# Fitting a nanobody to a DUF6508 protein

How does a binder hold a surface that mixes opposite charges with oily patches? This largely helical site on a DUF6508 domain-containing protein from Carnobacterium divergens poses that problem. Covering a hydrophobic group is usually rewarding, while covering a charge can be costly unless it finds a partner.

Nothing here is measured: structures and effects on binding all come from a model.

The target sequence: MELDKKLVKNRLISFEKIIIDAQSQEHIDLGLDEINNFFTALDATDFIEIFDYNKWVKSINFDINSSEALANLDFETLRKVITYHVRIDRFIEGHLEELIKNGYFLNFIKVLKNK

The starting nanobody: QVQLQESGGGLVQAGGSLRLSCAASERSFSIRAMGWFRQGPGKEREFAAAINWNGDETYYADSVKGRFTISRDNDKNTVYLQMNSLKPDDTAVYYCAASRSYVIKFLLEEDEYNYWGQGTQVTVSS

The predicted pose of the binder on its target:
């Protein structure tokens, strides 16, 4: 079944305030309440995609860590980028926390609004 | 560091029931899912069931659907596997595992799990 882009977009952008609040905190605990709900929603809406992310990341021509690069990506590439970051977090302590703190996910929401 | 300890294994007749428990040594805020795997004699270890952090999403292998139920008690840092209608083919060492992953659909794969218990033997006699 194909992804309902409008429904998924509307669900995910509803987390903007939660992301802003998490970004302003001195310490982020991903196991705590509200910010965990954003990452759960990425899975529950099927925004997270099953694919060979290790092979894919070697083929891209943009800096996957650059929040500025996100604006130029189409919706499907945005899905792959976010999936990559969520998948590699299990190997890199503090990865998602850093992306919250540095504004990466806030920018993702702002970009998603324009797709 | 999180340590997982299984209990509740044993010998049971076919058609019977067992309840496995998996206690975590501490609540880790980085753990977002837990699962059960099993390894029968001479077989590869295989996925049985998984449950996410808040317990509202579960996933089961086809071979156990309708017979096994995974559940979680956050107050006791414990995950349970209720096994009903047991068959001789269910004989295996059962392993509890915990994952830092948010994505339950990937929890079929052993390499998604960061922490593993030592296993508990379940033997189902005919």
């Amino acid at each position: 079944m194909e992804l309902d882009k409008k429904l998924v977009k509307n669900r995910l952008i509803s987390f903007e305030k939660i992301i802003i609040d998490a970004q302003s905190q001195e310490h982020i605990d991903l196991g705590l309440d509200e910010i965990n709900n954003f990452f759960t929603a990425l899975d529950a809406t099927d925004f997270i995609e099953i694919f060979d992310y290790n092979k894919w990341v070697k083929s891209i021509n943009f800096d996957i860590n650059s929040s500025e690069a996100l604006a130029n990506l189409d919706f499907e590439t945005l899905r792959k980028v976010i999936t990559y970051h969520v998948r590699i977090d299990r190997f890199i302590e503090g990865h998602l926390e850093e992306l919250i703190k540095n504004g990466y996910f806030l920018n993702f929401i702002k970009v998603l609004k324009n797709k | 560091q999180v340590q997982l300890q299984e209990s509740g294994g044993g010998l049971v007749q076919a058609g019977g029931s067992l309840r496995l428990s998996c206690a975590a040594s501490e609540r880790s805020f980085s753990i977002r899912a837990m699962g059960w795997f099993r390894q029968g004699p001479g077989k590869e270890r295989e996925f049985a069931a998984a449950i996410n952090w808040n317990g509202d999403e579960t996933y089961y292998a086809d071979s156990v659907k309708g017979r096994f139920t995974i559940s979680r008690d956050n107050d006791k840092n414990t995950v349970y596997l209720q096994m009903n209608s047991l068959k001789p083919d269910d004989t295996a060492v059962y392993y509890c595992a915990a994952s830092r992953s948010y994505v339950i659909k990937f929890l079929l794969e052993e390499d998604e799990y960061n922490y593993w218990g030592q296993g508990t033997q379940v033997t189902v006699s005919s």

Numbering runs straight along each chain and follows no antibody scheme. Each design is compared with the parent, the best one so far. The first parent is the starting nanobody, which the model cannot place on the target with confidence.

## 1. Positions 29 and 105

Is a design with p.Phe29Arg in CDR1 and p.Lys105Gly in CDR3 better, worse or the same as the parent at binding? It is predicted to be worse. One aromatic ring becomes a positive charge, and a lysine loses its side chain. Neither nanobody has a reliable placement, so contacts cannot tell us why.

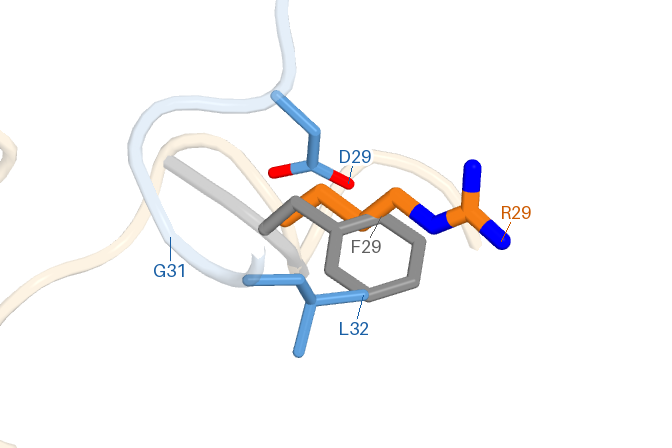
The p.Phe29Arg change near target Asp29, Gly31 and Leu32, with the old side chain gray, the new one orange and target residues blue. The close-ups each come from a single predicted structure, whose polar contacts are dashed; the text counts only contacts that most of the models share.

## 2. Positions 111 and 112

True or false: p.Asp111Glu with p.Glu112Gln, both in CDR3, makes a weaker binder. True, according to the model. One acid lengthens and its neighbour becomes a neutral amide, but the binding arrangement remains too uncertain to interpret.

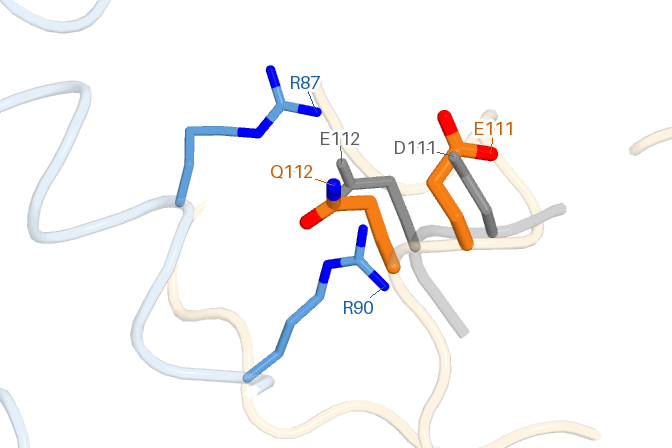
The p.Asp111Glu and p.Glu112Gln changes near target Arg87 and Arg90.

## 3. Positions 32 and 112

Is p.Arg32Tyr in CDR1 with p.Glu112Trp favourable or unfavourable for binding? The prediction is unfavourable. Trading charges for aromatic rings offers more surface for packing, yet no dependable interface emerges.

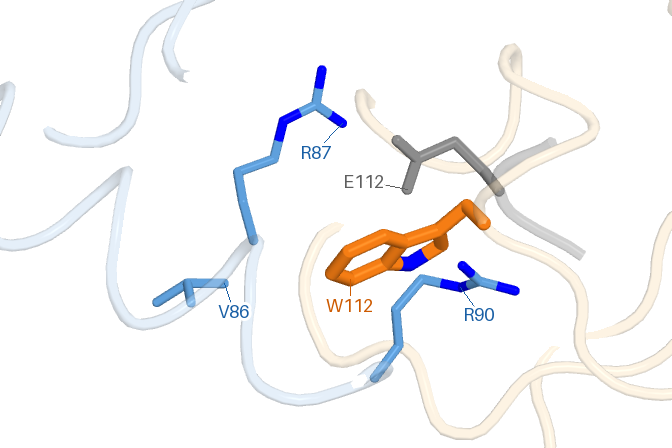
The p.Glu112Trp change near target Val86, Arg87 and Arg90.

## 4. Positions 105 and 106

Could p.Lys105Thr and p.Phe106Thr cost the nanobody some grip? Yes, the predicted grip loosens. Both long or bulky CDR3 side chains become small and polar, again without a trustworthy pose to explain the result.

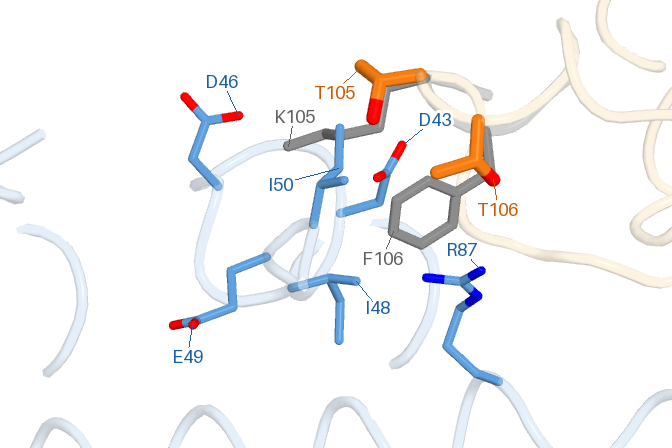
The p.Lys105Thr and p.Phe106Thr changes near target Asp43, Asp46, Ile48, Ile50 and Arg87.

## 5. Positions 53 and 112

Would you expect p.Trp53Arg in CDR2 with p.Glu112Gln to destabilise the complex? Yes, the model suggests so. The pair makes the nanobody more positive and removes a large ring, but its placement stays unresolved. The starting sequence remains the parent.

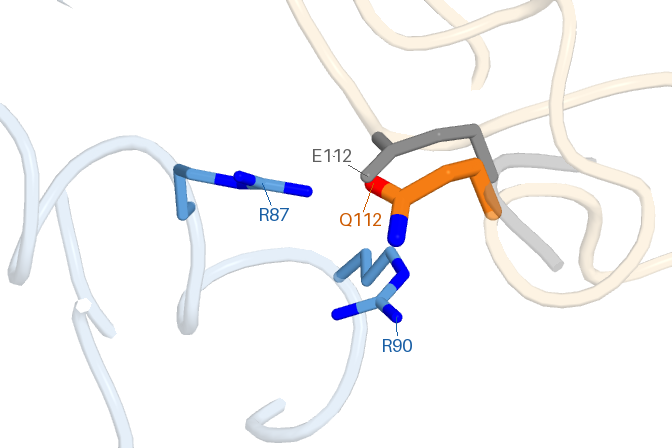
The p.Glu112Gln change near target Arg87 and Arg90.

## 6. Position 106

Does p.Phe106Met alone leave binding better, worse or the same? Far better, the model predicts. Where the phenylalanine version has no credible pose, Met106 rests against the target's Ile50 and Arg87. Methionine is hydrophobic but slender and flexible, so it may fit between these side chains more easily than a rigid ring. This design becomes the parent.

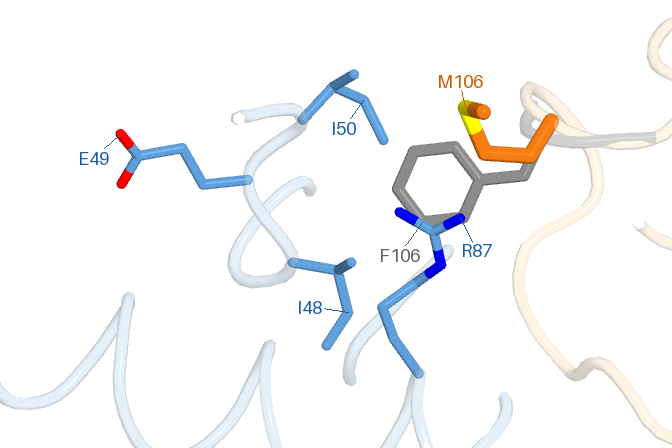
The p.Phe106Met change near target Ile48, Glu49, Ile50 and Arg87.

## 7. Positions 29 and 104

True or false: p.Phe29Leu with p.Ile104Val in CDR3 weakens binding. False, predicted binding strengthens. The nanobody's Phe29 lies against target Asp29 and Gly31, whereas Leu29 meets target Leu32, plausibly a better hydrophobic match. Val104 keeps the hydrogen bond that Ile104 makes through its backbone to target Asp43. Neither change can take the credit alone, and both are carried forward.

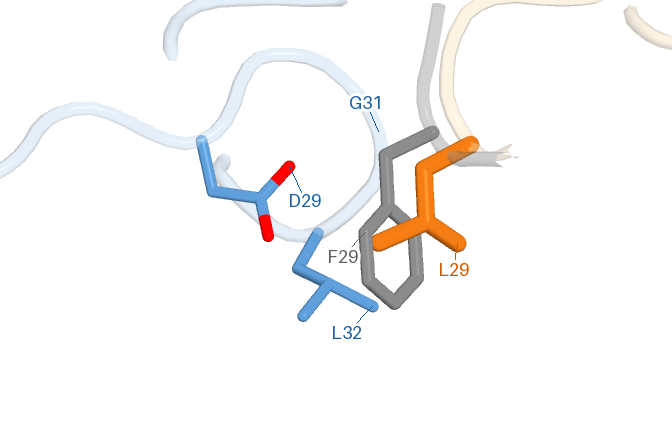
The p.Phe29Leu change near target Asp29, Gly31 and Leu32.

## 8. Position 112

Is p.Glu112Ser favourable or unfavourable? It is predicted to be strongly unfavourable. The parent's Glu112 forms salt bridges with target Arg87 and Arg90 and also packs against Arg90. Serine, short and uncharged, offers only a backbone hydrogen bond to Arg90. The likely lesson is that these arginines need a negative partner with enough reach.

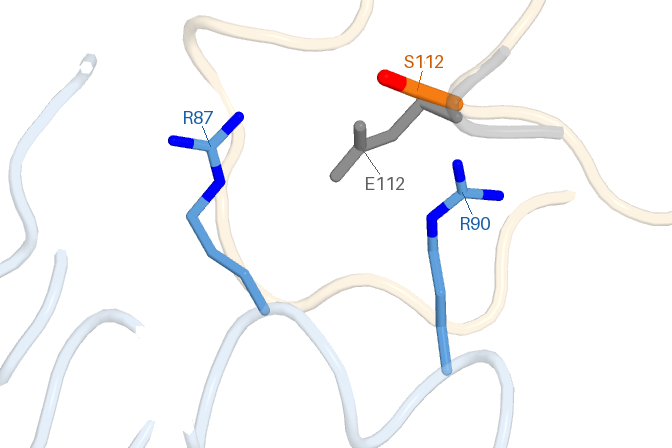
The p.Glu112Ser change near target Arg87 and Arg90.

## 9. Positions 57 and 111

Could p.Glu57Val in CDR2 with p.Asp111Asn loosen the grip? No, the modelled grip tightens. Position 57 has no lasting contact with the target before or after. The backbone of Asp111 hydrogen-bonds to target Arg90, which Asn111 only grazes, and the nanobody's Lys105 loses its hydrogen bond to the backbone of target Ile48.

These contacts do not explain the gain. Shedding negative charge might help beside a site with many acids, but that is a guess. Both changes join the parent.

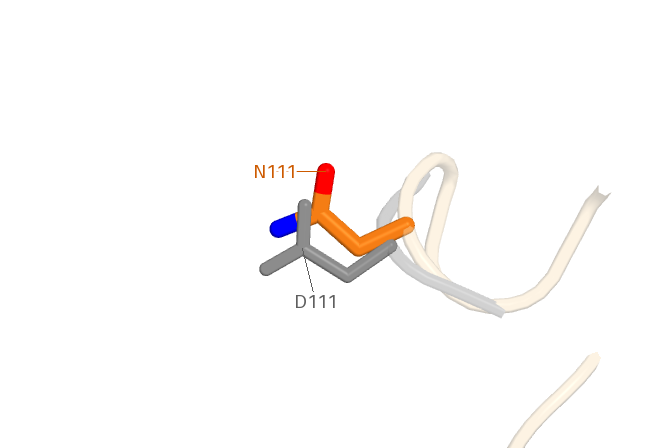
The p.Asp111Asn change, with no target residue close enough to be drawn.

## 10. Position 102

Would you expect p.Tyr102Met in CDR3 to destabilise the complex? Yes, the predicted loss of stability is large. Tyr102 hydrogen-bonds to target Asn36 and packs against Asn36, Phe39 and Leu96. Methionine still touches Asn36 and Phe39 but loses the hydrogen bond and Leu96, while the nanobody's Trp53 loses its hydrogen bond to target Thr40. Hydrophobicity alone seems a poor substitute for a broad ring with a polar tip.

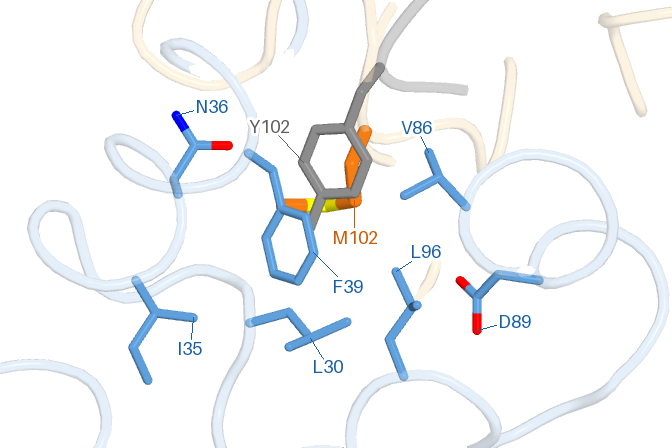
The p.Tyr102Met change near target Asn36, Phe39 and Leu96.

## 11. Positions 100 and 106

With p.Arg100Asn and p.Met106Asp in CDR3, is binding better, worse or the same? The prediction is much worse. Asn100 preserves Arg100's packing on target Arg90 and its hydrogen bond to that residue's backbone, and adds further hydrogen bonding there. However, the salt bridge and packing with target Glu93 disappear.

Asp106 exchanges methionine's packing on target Ile50 and Arg87 for a salt bridge with Arg87, which the nanobody's Glu112 no longer bridges. The acids may be competing for one partner. The nanobody's Asn114 also loses its hydrogen bond to the Arg90 backbone, and new contacts from Val57 and the Glu112 backbone evidently do not compensate.

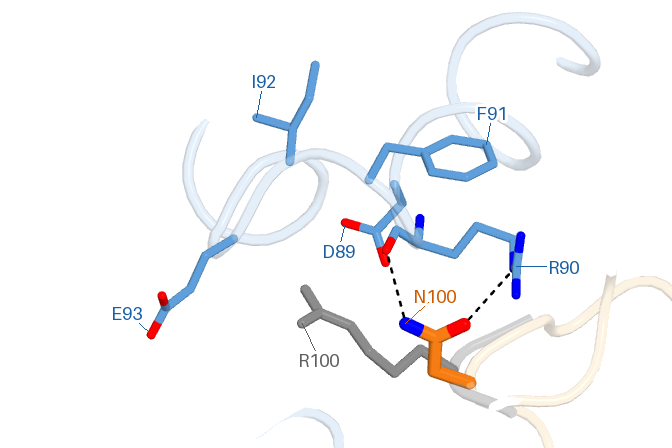
The p.Arg100Asn change near target Asp89, Arg90 and Glu93.

## 12. Positions 101 and 102

True or false: p.Ser101Leu with p.Tyr102Ser in CDR3 makes a weaker binder. True, far weaker in the prediction. In the parent, Ser101 just brushes target Arg90, while Tyr102 engages target Asn36, Phe39 and Leu96. After the changes, the model can no longer place the nanobody reliably. The missing ring, the added bulk or both could be responsible.

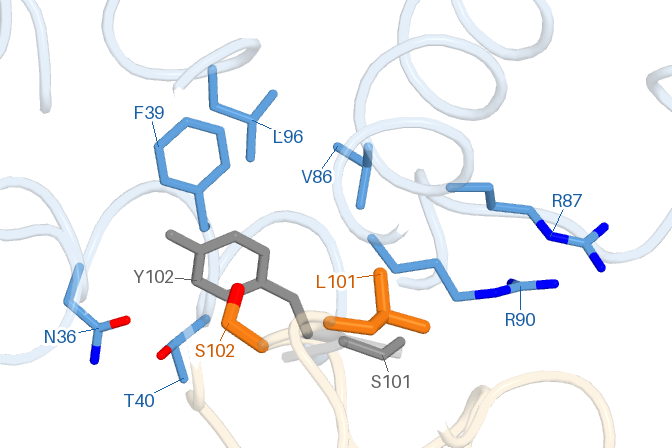
The p.Ser101Leu and p.Tyr102Ser changes near target Asn36, Phe39, Arg90 and Leu96.

## 13. Positions 29 and 112

Is p.Leu29Ser with p.Glu112Ala favourable or unfavourable? The model finds it very unfavourable. In this parent, Leu29 packs against target Leu32 and hydrogen-bonds through its backbone to target Asn36; Ser29 makes no steady contact. Ala112 gives up the salt bridges to target Arg87 and Arg90. It and Asn111 form backbone hydrogen bonds to Arg90 instead, apparently too little to offset the combined losses.

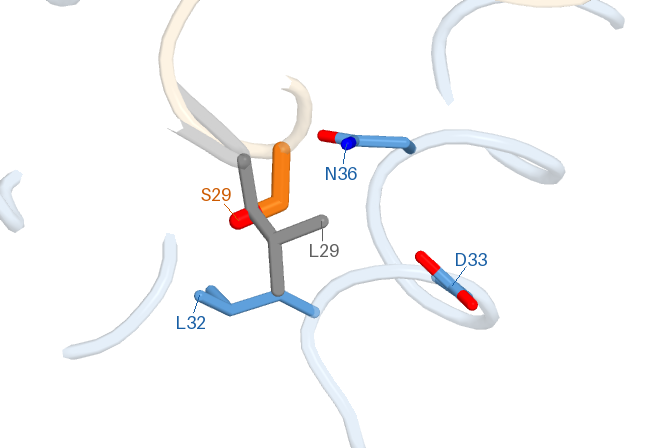
The p.Leu29Ser change near target Leu32, Asp33 and Asn36.

## 14. Position 101

Could p.Ser101His alone cost the nanobody some grip? Yes, the predicted grip loosens sharply. Serine hardly touches target Arg90, yet histidine leaves no convincing pose at all. The ring may crowd the interface or disturb the shape of CDR3. A residue can matter even when it makes little contact.

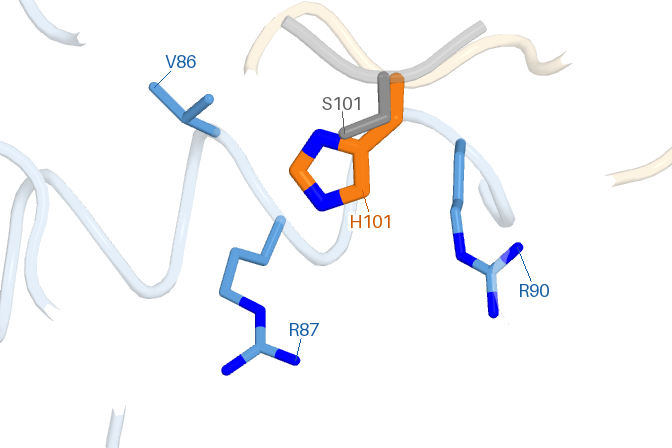
The p.Ser101His change near target Val86, Arg87 and Arg90.

## 15. Positions 101 and 112

Would you expect p.Ser101Leu with p.Glu112Gly to destabilise the complex? Yes, severely, by the model's account. The nanobody shifts, and Leu101 packs against target Phe39 and Leu96 in place of serine's light touch on Arg90. Gly112 has no steady contact, so the bridges to target Arg87 and Arg90 vanish.

The nanobody's Arg32 swaps its salt bridge from target Asp89 to Asp33 and packs on Asn36, and Arg100 gains a bridge to target Glu97. Meanwhile, Trp53 lets go of target Asn36 and Thr40. The new contacts seem not to repay the loss of the old arrangement.

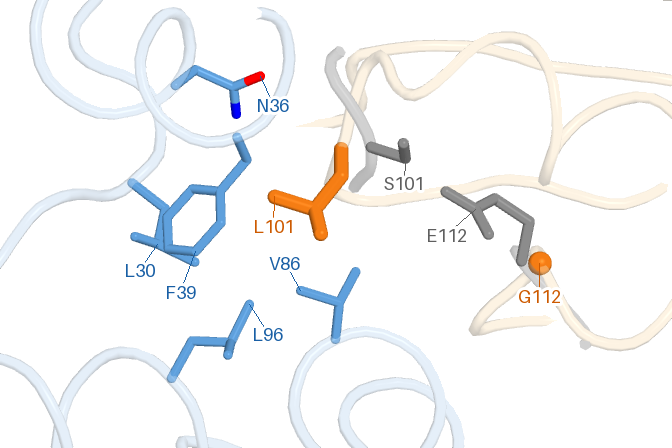
The p.Ser101Leu and p.Glu112Gly changes, with the old binder laid onto the new pose, near target Asn36, Phe39 and Leu96.

## 16. Positions 29 and 102

Does p.Leu29Met with p.Tyr102Thr make binding better, worse or the same? Considerably worse, as modelled. Met29 is hydrophobic, yet it keeps neither of leucine's contacts with target Leu32 and Asn36, suggesting that shape may matter too. Thr102 retains target Phe39 but loses tyrosine's hold on Asn36 and Leu96. The two effects cannot be separated here.

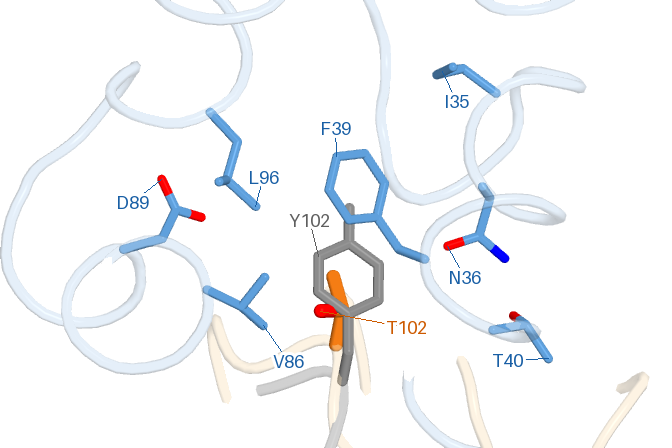
The p.Tyr102Thr change near target Asn36, Phe39 and Leu96.

## 17. Position 102

True or false: p.Tyr102Asn weakens binding. True, and the predicted drop is steep. Asparagine can form hydrogen bonds, but here it only packs against target Phe39, losing Asn36 and Leu96. The nanobody's Arg32 gains packing on target Asn36 and Lys105 regains its bond to the target's Ile48 backbone, while Glu112 stops packing on target Arg90. Polarity without tyrosine's size appears insufficient.

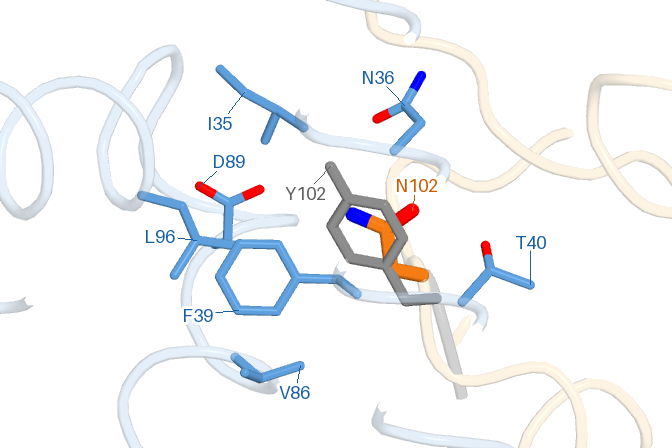
The p.Tyr102Asn change near target Asn36, Phe39 and Leu96.

## 18. Positions 100 and 101

Is p.Arg100Phe with p.Ser101Thr favourable or unfavourable? It is computed to be highly unfavourable. Phe100 still lies against target Arg90 but loses arginine's hydrogen bond to that backbone and all contact with target Glu93. Thr101, like serine, merely skims Arg90.

The backbones of the nanobody's Asn111 and Glu112 gain hydrogen bonds to target Arg90, while Trp53 and Asn114 lose theirs to target Thr40 and the Arg90 backbone. Losing arginine's polar contacts is a plausible cause, though threonine may contribute.

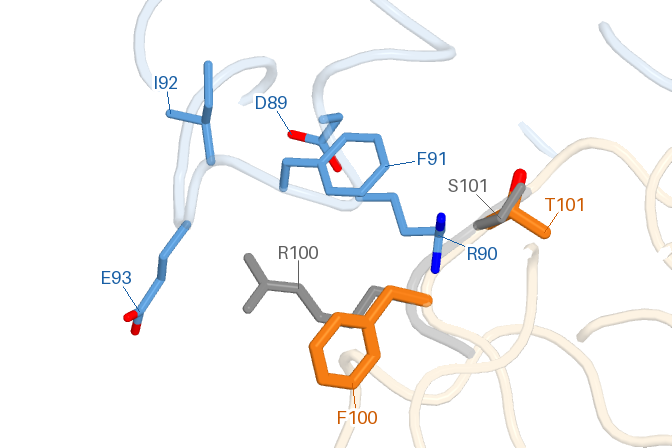
The p.Arg100Phe and p.Ser101Thr changes near target Asp89, Arg90 and Glu93.

## What this target asks of a binder

Design 9 is the best overall, carrying p.Phe29Leu, p.Glu57Val, p.Ile104Val, p.Phe106Met and p.Asp111Asn. It is predicted to bind far better than the starting nanobody, with a confidently modelled interface.

Its sequence: QVQLQESGGGLVQAGGSLRLSCAASERSLSIRAMGWFRQGPGKEREFAAAINWNGDVTYYADSVKGRFTISRDNDKNTVYLQMNSLKPDDTAVYYCAASRSYVVKMLLEENEYNYWGQGTQVTVSS

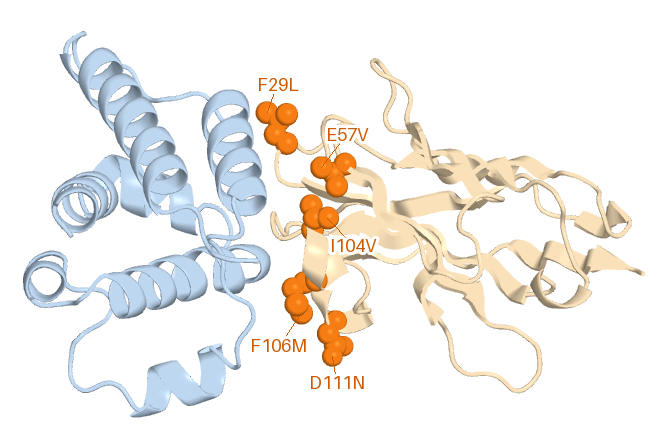
The whole final complex, with the target pale blue, the binder pale orange and side chains that differ from the start as orange spheres.

The predictions favor an interface carried mainly by CDR3. Single changes give the clearest guidance: flexible, hydrophobic Met106 against target Ile50 and Arg87; Tyr102 spanning target Asn36, Phe39 and Leu96; negatively charged Glu112 facing target Arg87 and Arg90; and small Ser101. Paired changes suggest keeping the long, positive Arg100 for target Glu93 and the branched Leu29 for target Leu32.

Other modelled contacts support these, though their individual worth is untested. The nanobody's Arg32 meets target Asn36 and Asp89, Trp53 meets Asn36, Asn37 and Thr40, and Lys105 pairs with Asp46. Its Val103 packs against target Ile48 and Arg87, the Val104 backbone bonds to Asp43, and Asn114 bonds to the Arg90 backbone.

The predictions argue against bulk at nanobody position 101, smaller replacements for Tyr102, phenylalanine at 106 and removing the charge at 100 or 112. They favor preserving the existing charge pairs and close hydrophobic fit over trading them for new contacts.